# Reshaping a minibinder for a Flammeovirga DUF1569 protein

The target is a DUF1569 domain-containing protein from Flammeovirga.

Target sequence: MEIIDLVNQLSHYNKPNILLKKKSKVSAVGVDWHLYHSILSINKICEALLISNPNLFMSHFNIKWWIIKMIKKFPRGKAKAPKYVTNFGTIDQVIVDMEIEKSYQLLIDIDQLSTKHYFKHFVFGDLPLNDAKKLMMIHTQHHIDIIEDIIRN

Starting binder sequence: QDEEFELSPEEEEEFFDVLEPALESQLEKSPPGDESSRNYRRLLAYVRAYRRYHRNDSADFSDYARDNGFDSEDLEAFLYDLLRDIYAFLS

Folding the sequences together gives this model.
């Protein structure tokens, strides 16, 4: 499974009748939020990889990142109080399409990078290219699983 | 961002059922004196202590932690911080 396959799945949800779906039992926000958040996160990580200077990469062990890579899928739990979530304003099909088209090009562009291009994560530290791809996969799959739970009858 | 996060007891066991053997496997593969081995060993000790406390079902956690050489407040704070950061990433 590659990140491009997950972007294709996100594109499948980009329909007005699906975007509007919400299920408060599953999440405080709807399909539109999870989709848009996921695609923006992919694009942000790709853009950071592209502008990174591989000569500045500092390899560093991070136990929390190691745990994420080993487990990949976590129980979602319950918040005891409302979570603070980013307010993106109106999320419509056109805005989402624009970001998805950007993702396809960015994913092509990062395929040309060396393994020491990196994404600086405030918790995990410097993630080299292959780890940044794993980060995008794990994070995007998490939100796709939430979308599927919202959609499921 | 003052969100509280809570896993059910079943979800905690599911998480630790994966994490504990992964730590054990990693330590078997790691050469003695490896920088990361100290971190895996400490985390494994914390996970084992936490799980034993919950399985004993009868002891005050502070008394249990003291009897096993752990500061109970530090152990709970460490596990809470770890889970909070992991699940903030997943948000």

All structures and binding effects described here are computed, and none has been measured.

## F to L at position 89

Following the substitution of F to L at position 89, the binder is predicted to bind much more weakly. F89, in the binder's fourth helix, packs against the target's I68, F124, L135, I138 and H139. With leucine there is no reliable model of the complex, so the cause is unclear, though a branched side chain may fit differently from a flat ring. The starting sequence remains the working design.

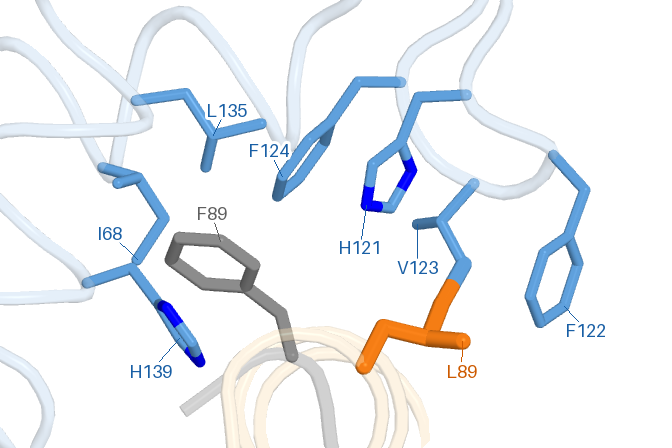
F to L at position 89 near the target's I68, F124 and H139, with the old side chain gray, the new one orange and target residues blue. Dashes in these pictures mark polar contacts in a single prediction; only those that persist from model to model count as bonds in the text.

## L to K at position 90

In our computational screen, L to K at position 90 is predicted to weaken binding greatly. L90, at the end of the fourth helix, rests against the target's F74 and H142 and hydrogen-bonds through its backbone to H142 and H143. The variant finds no convincing placement, plausibly because a charge is costly beside that aromatic surface. Leucine stays.

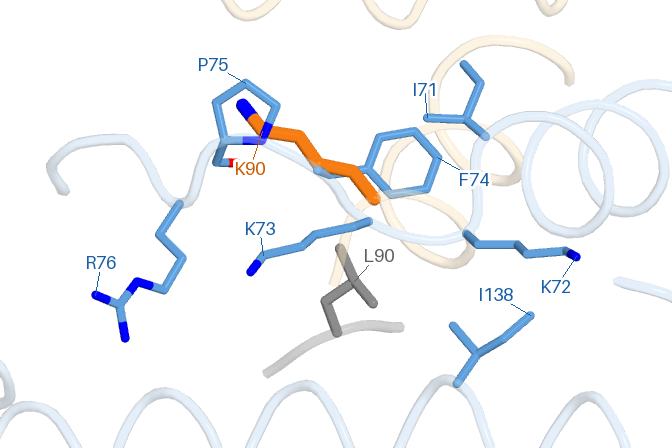
L to K at position 90, overlaid on the earlier design's pose, near the target's F74, P75 and I138.

## N to G at position 39, D to P at 85 and F to L at 89

Three changes are made to the binder: N to G at position 39, D to P at 85 and F to L at 89. The predicted outcome is a steep decline, and the variant is dropped. The binder's N39, in the second helix, touches the target's F61, while its D85, in the fourth, forms a salt bridge with the target's K64. No dependable complex emerges. Glycine and proline both tend to destabilize helices, but L89 was damaging alone, so their contribution is unknown.

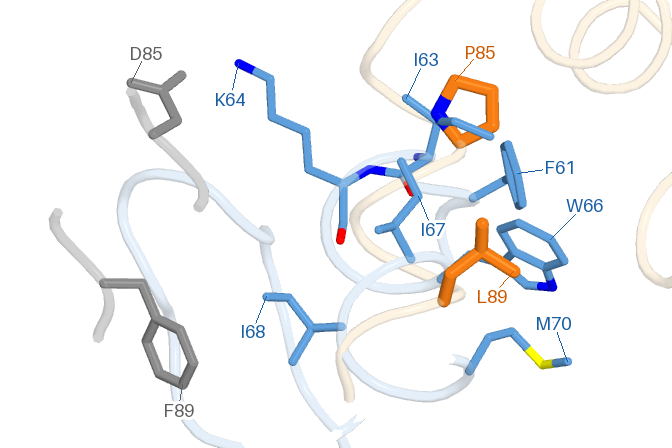
F to L at position 89 and D to P at 85, overlaid on the earlier design's pose, with the target's K64, I67 and I68.

## L to I at position 19

With L to I at position 19, the binder is expected to bind more weakly. L19 reaches from the first helix to the target's I67 and I71, and the variant's placement is uncertain. Isoleucine is equally greasy but branches closer to the backbone, which may suit the helix or the packing less well. L19 is retained.

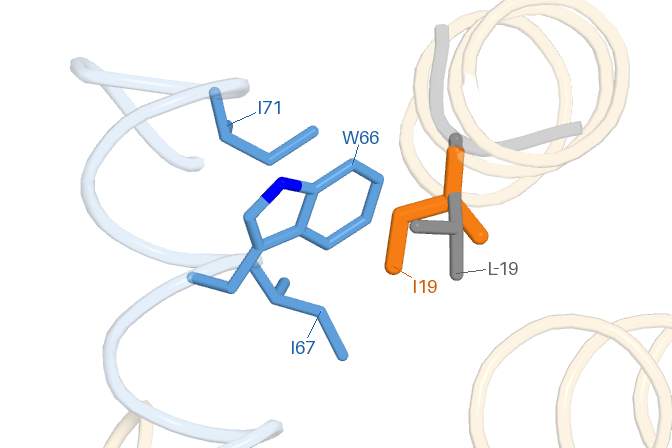
L to I at position 19, beside the target's W66, I67 and I71.

## N to Q at position 39

Our screen predicts that N to Q at position 39 strengthens binding. Both side chains pack against the target's F61, and the binder's E4 actually loses its packing on the target's K80, so the contacts do not explain the gain. Glutamine's greater comfort in a helix may help. This variant becomes the working design.

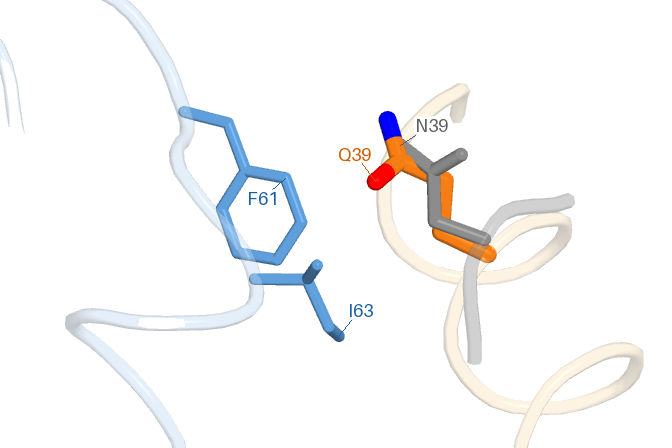
N to Q at position 39, with the target's F61 and I63.

## A to I at position 22 and L to W at 23

Two changes are made in the first helix: A to I at position 22 and L to W at 23. The computed outcome is a large decline. The binder's A22 only grazes the target's W66 and M70, while its L23 packs on W66. The variant has no trustworthy bound structure. Enlarging both neighbors may crowd this surface, though neither can be blamed individually, and both are discarded.

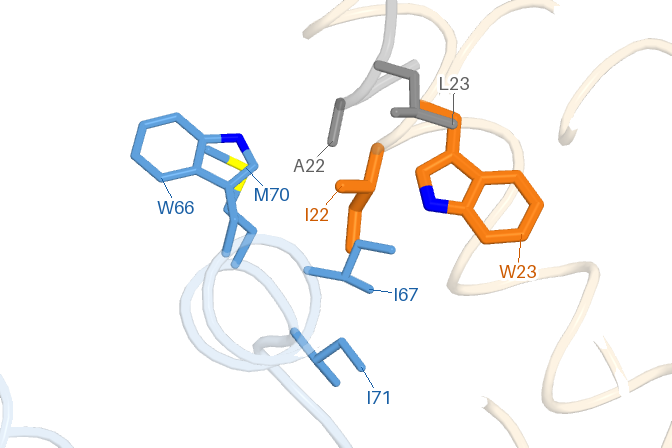
A to I at position 22 and L to W at 23, facing the target's W66, M70 and I71.

## E to S at position 6

After E to S at position 6, predicted binding is about as strong as before. In the working design, this N-terminal loop residue just brushes the target's G77 and K78. Serine makes a backbone hydrogen bond with K78, the binder's E4 makes one with K80, and its F5 packs on the target's R76 and G77. These additions bring no clear benefit, and the working design is unchanged.

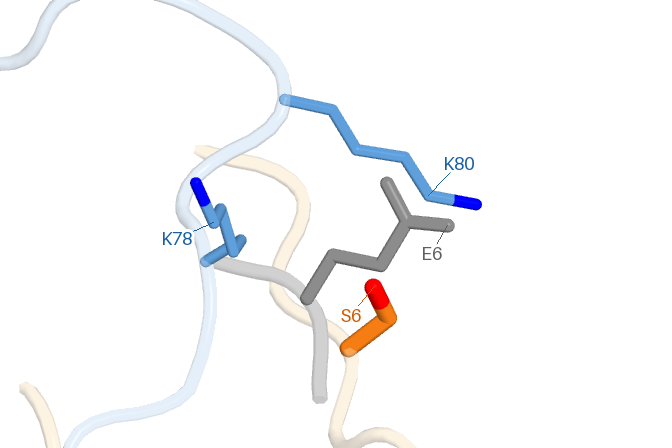
E to S at position 6, near the target's K78 and K80.

## A to L at position 22 and S to Q at 91

In our screen, A to L at position 22 together with S to Q at 91 is predicted to strengthen binding. The binder's L22 packs on the target's M70, which alanine hardly reached, a natural pairing of hydrophobic side chains. At the binder's C-terminus, residue 91 keeps its backbone hydrogen bond to the target's H37 and trades H139 for H143. Either substitution could account for the gain, and both join the working design.

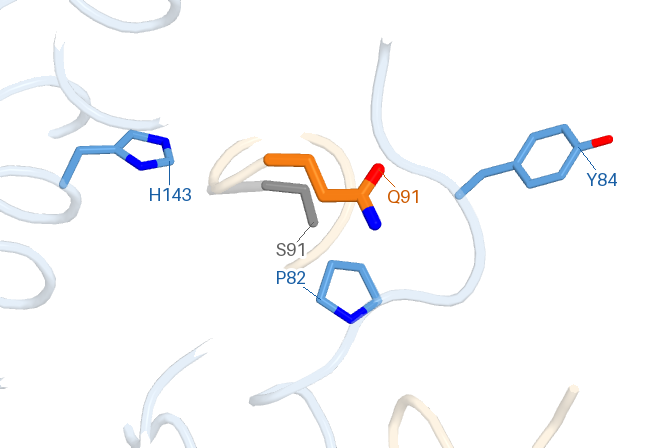
S to Q at position 91, with the target's P82, Y84 and H143.

## F to Y at position 15

A change is made in the first helix: F to Y at position 15. The modelled result is a sharp decline in binding. The binder's F15 sits against the target's I67, I71 and F74; tyrosine keeps the latter two but exchanges I67 for P75. Its hydroxyl may be hard to accommodate in such a nonpolar patch. Phenylalanine stays.

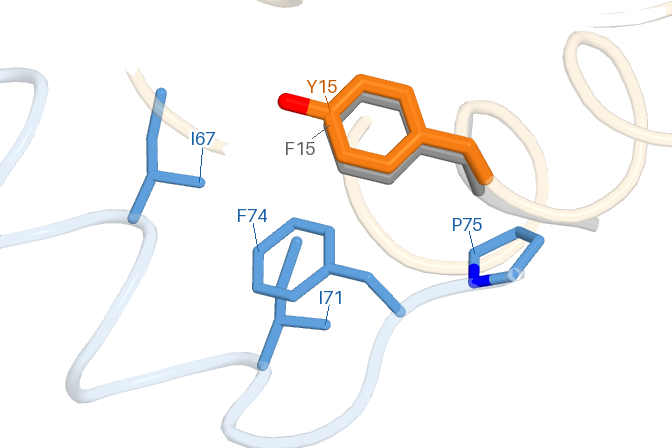
F to Y at position 15, among the target's I67, I71, F74 and P75.

## F to A at position 89

Following F to A at position 89, the binder is predicted to bind more strongly. Of the ring's target partners, alanine keeps only F124. Elsewhere, the binder's L90 gains packing on the target's I68, its Q91 a backbone hydrogen bond to H139, and its E11 contact with G77.

A small residue may let the end of the helix settle differently, in a way leucine could not, although leucine was tried in an earlier background. A89 enters the working design.

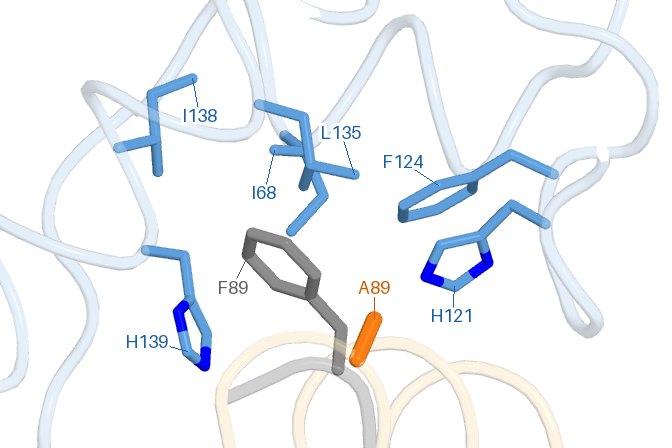
F to A at position 89, with the target's I68, F124, L135, I138 and H139.

## E to D at position 3 and S to A at 36

The screen predicts that E to D at position 3 plus S to A at 36 leaves binding essentially unchanged. Loop residue 3 goes from skimming the target's P82 to skimming K83. In the second helix, alanine packs on the target's F61 as serine did, suggesting the hydroxyl matters little. Neither substitution is kept.

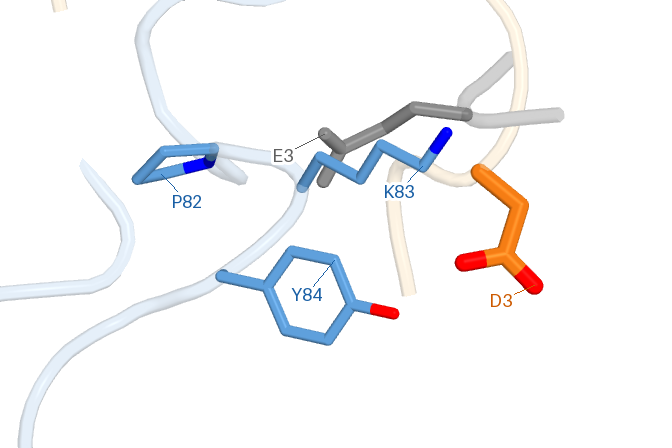
E to D at position 3, near the target's P82, K83 and Y84.

## I to Q at position 86

The binder receives one change, I to Q at position 86, and the predicted outcome is a major decline. I86 points from the fourth helix into the target's I67, I68 and F74. The variant yields no credible complex, probably because a polar amide would give up water there without finding hydrogen-bond partners. It is set aside.

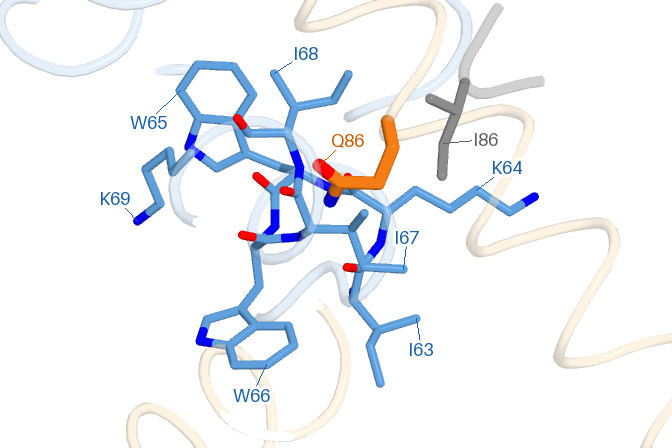
I to Q at position 86, overlaid on the earlier design's pose, near the target's K64, I67 and I68.

## F to Y at position 15 and E to D at 35

With F to Y at position 15 and E to D at 35, the binder is expected to bind far more weakly. Residue 35, in the second helix, has no consistent target contact in either form. The binder's Y15 hydrogen-bonds to the backbone of the target's K73 and touches P75, but leaves I67 and F74. The binder's Y87 and Q91 also lose hydrogen bonds, while its A89 gains the target's V123. Tyrosine is the likelier cause, given its effect alone, and the pair is dropped.

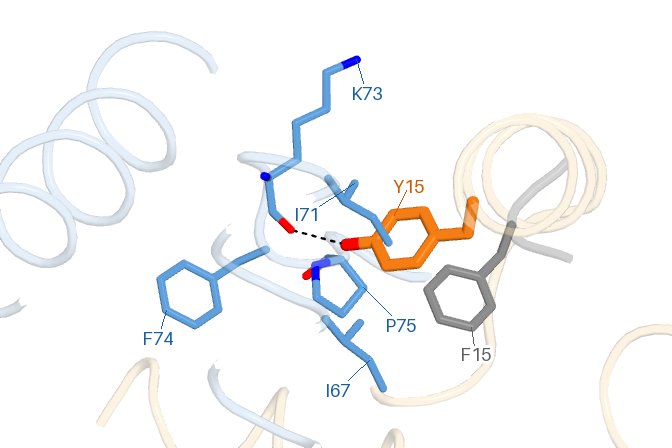
F to Y at position 15, with the target's I67, K73, F74 and P75.

## D to L at position 85

In our computational screen, D to L at position 85 is predicted to weaken binding severely. The binder's D85 packs on the target's K64 and V123 and pairs its negative charge with K64. Leucine cannot form that salt bridge, which may be why no well-defined complex appears. Aspartate is retained.

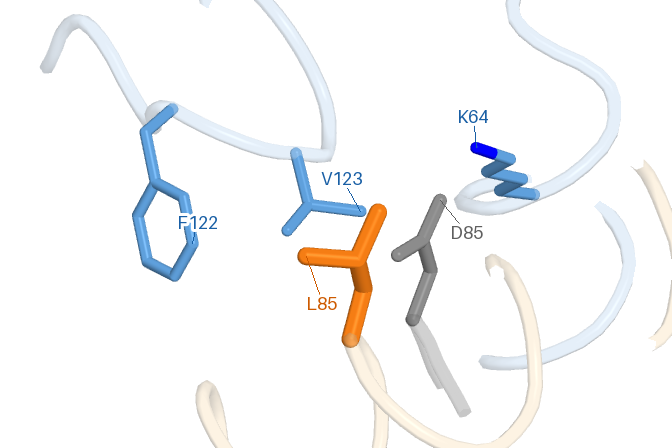
D to L at position 85, beside the target's K64, F122 and V123.

## E to Y at position 3

A change is made in the N-terminal loop: E to Y at position 3. The computed outcome for binding is no real change. Glutamate scarcely meets the target's P82, and tyrosine finds no lasting partner, although the binder's E6 gains a salt bridge with the target's K80. Position 3 seems too peripheral to matter much, and the working design stands.

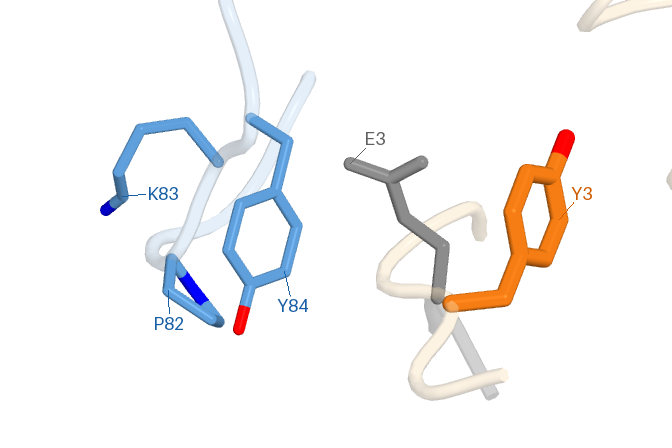
E to Y at position 3, near the target's P82, K83 and Y84.

## E to G at position 4, F to Y at 15 and L to M at 90

Following E to G at position 4, F to Y at 15 and L to M at 90, predicted binding is much weaker. In the loop, the binder's G4 lightly touches the target's K78 to K80, where glutamate had no stable contact. Its M90 keeps the target's F74 and swaps I68 for H142. Its Y15 again bonds to the target's K73 backbone and loses F74, and the binder's Y87 and Q91 again lose hydrogen bonds. Tyrosine could explain the decline by itself, leaving glycine and methionine unjudged. None is carried forward.

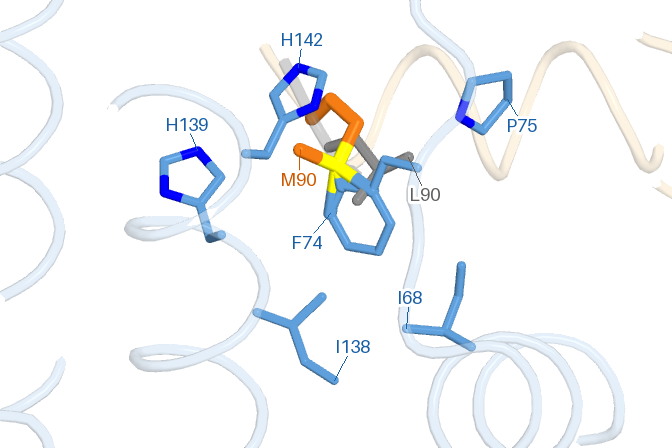
L to M at position 90, with the target's I68, F74, H139 and H142.

## E to S at position 6, Y to L at 40 and I to L at 86

Our screen predicts that E to S at position 6, Y to L at 40 and I to L at 86 together strengthen binding. The binder's S6 preserves the backbone bond to the target's K78. Its L40, in the second helix, still packs on the target's F61, I63 and W66, without tyrosine's hydrogen bond to W66. Its L86 adds the target's K64 to I67, I68 and F74.

The binder's L7 and L83 now reach the target's F74, and its L22 reaches I71, while its Y87 lets go of P75 and its E11 of G77. Better hydrophobic packing may outweigh these losses. Serine was neutral earlier, hinting at the leucines, but neither is tested alone. All three enter the working design.

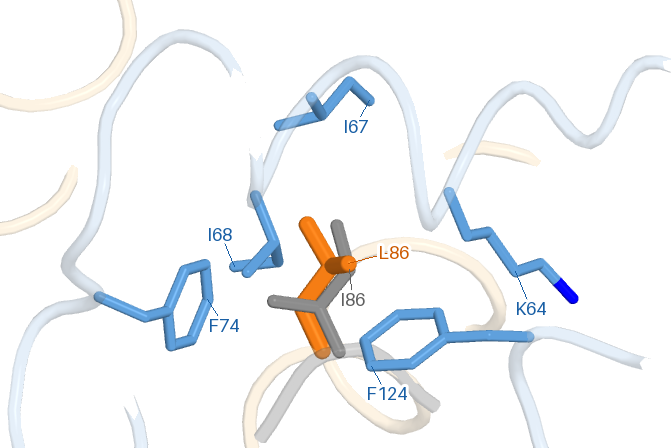
I to L at position 86, among the target's K64, I67, I68 and F74.

## F to Y at position 15

One change is made to the updated binder: F to Y at position 15. The predicted outcome is a large decline. The binder's Y15 holds the target's I67, I71 and P75 and bonds to the K73 backbone, but loses F74. The binder's L7 also leaves F74 and its E11 loses P75 and G77, despite new loop contacts with G77. The hydroxyl appears to disturb the packing even when it finds a partner, so F15 stays.

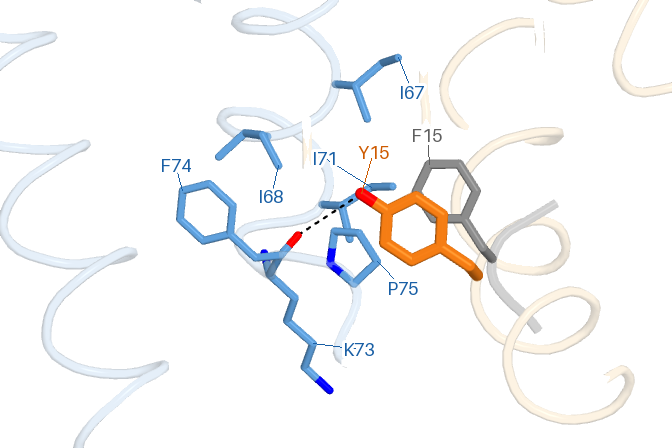
F to Y at position 15, with the target's I67, I71, K73, F74 and P75.

## What the predictions favor

The best design overall carries E to S at position 6, A to L at 22, N to Q at 39, Y to L at 40, I to L at 86, F to A at 89 and S to Q at 91. It is predicted to bind far better than the starting design, with a confidently modelled interface.

Final binder sequence: QDEEFSLSPEEEEEFFDVLEPLLESQLEKSPPGDESSRQLRRLLAYVRAYRRYHRNDSADFSDYARDNGFDSEDLEAFLYDLLRDLYAALQ

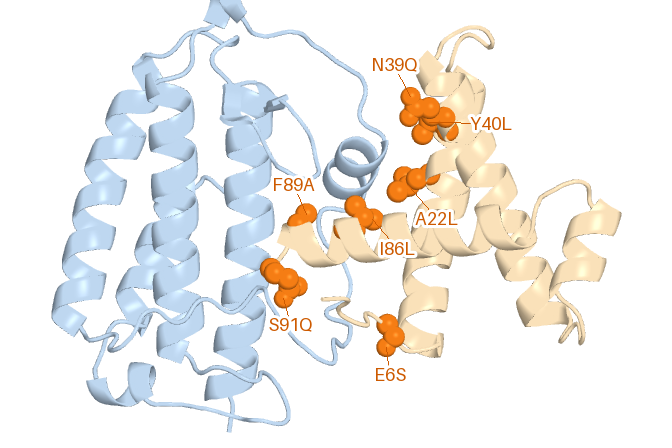
The whole final complex, with the target pale blue, the binder pale orange and the side chains that differ from the start as orange spheres.

The predictions favor hydrophobic coverage of the target's I67, I68, I71 and F74, supplied by the binder's F15, L19, L86 and L90. The binder's L22 extends this to the target's M70, while its L23, Q39 and L40 cover the surface around the target's F61, I63 and W66. Aspartate is favored at binder position 85, opposite the target's K64, and a small alanine at 89, against V123 and F124. The binder's C-terminal backbone bonds to the target's H37 and H143, and its N-terminal backbone to K78 and K80, where the side chains at binder positions 3 and 6 seem to matter little.

On the binder, the predictions argue against tyrosine at 15, isoleucine at 19, leucine at 85 or 89, polar or charged side chains at 86 and 90, and isoleucine at 22 combined with tryptophan at 23.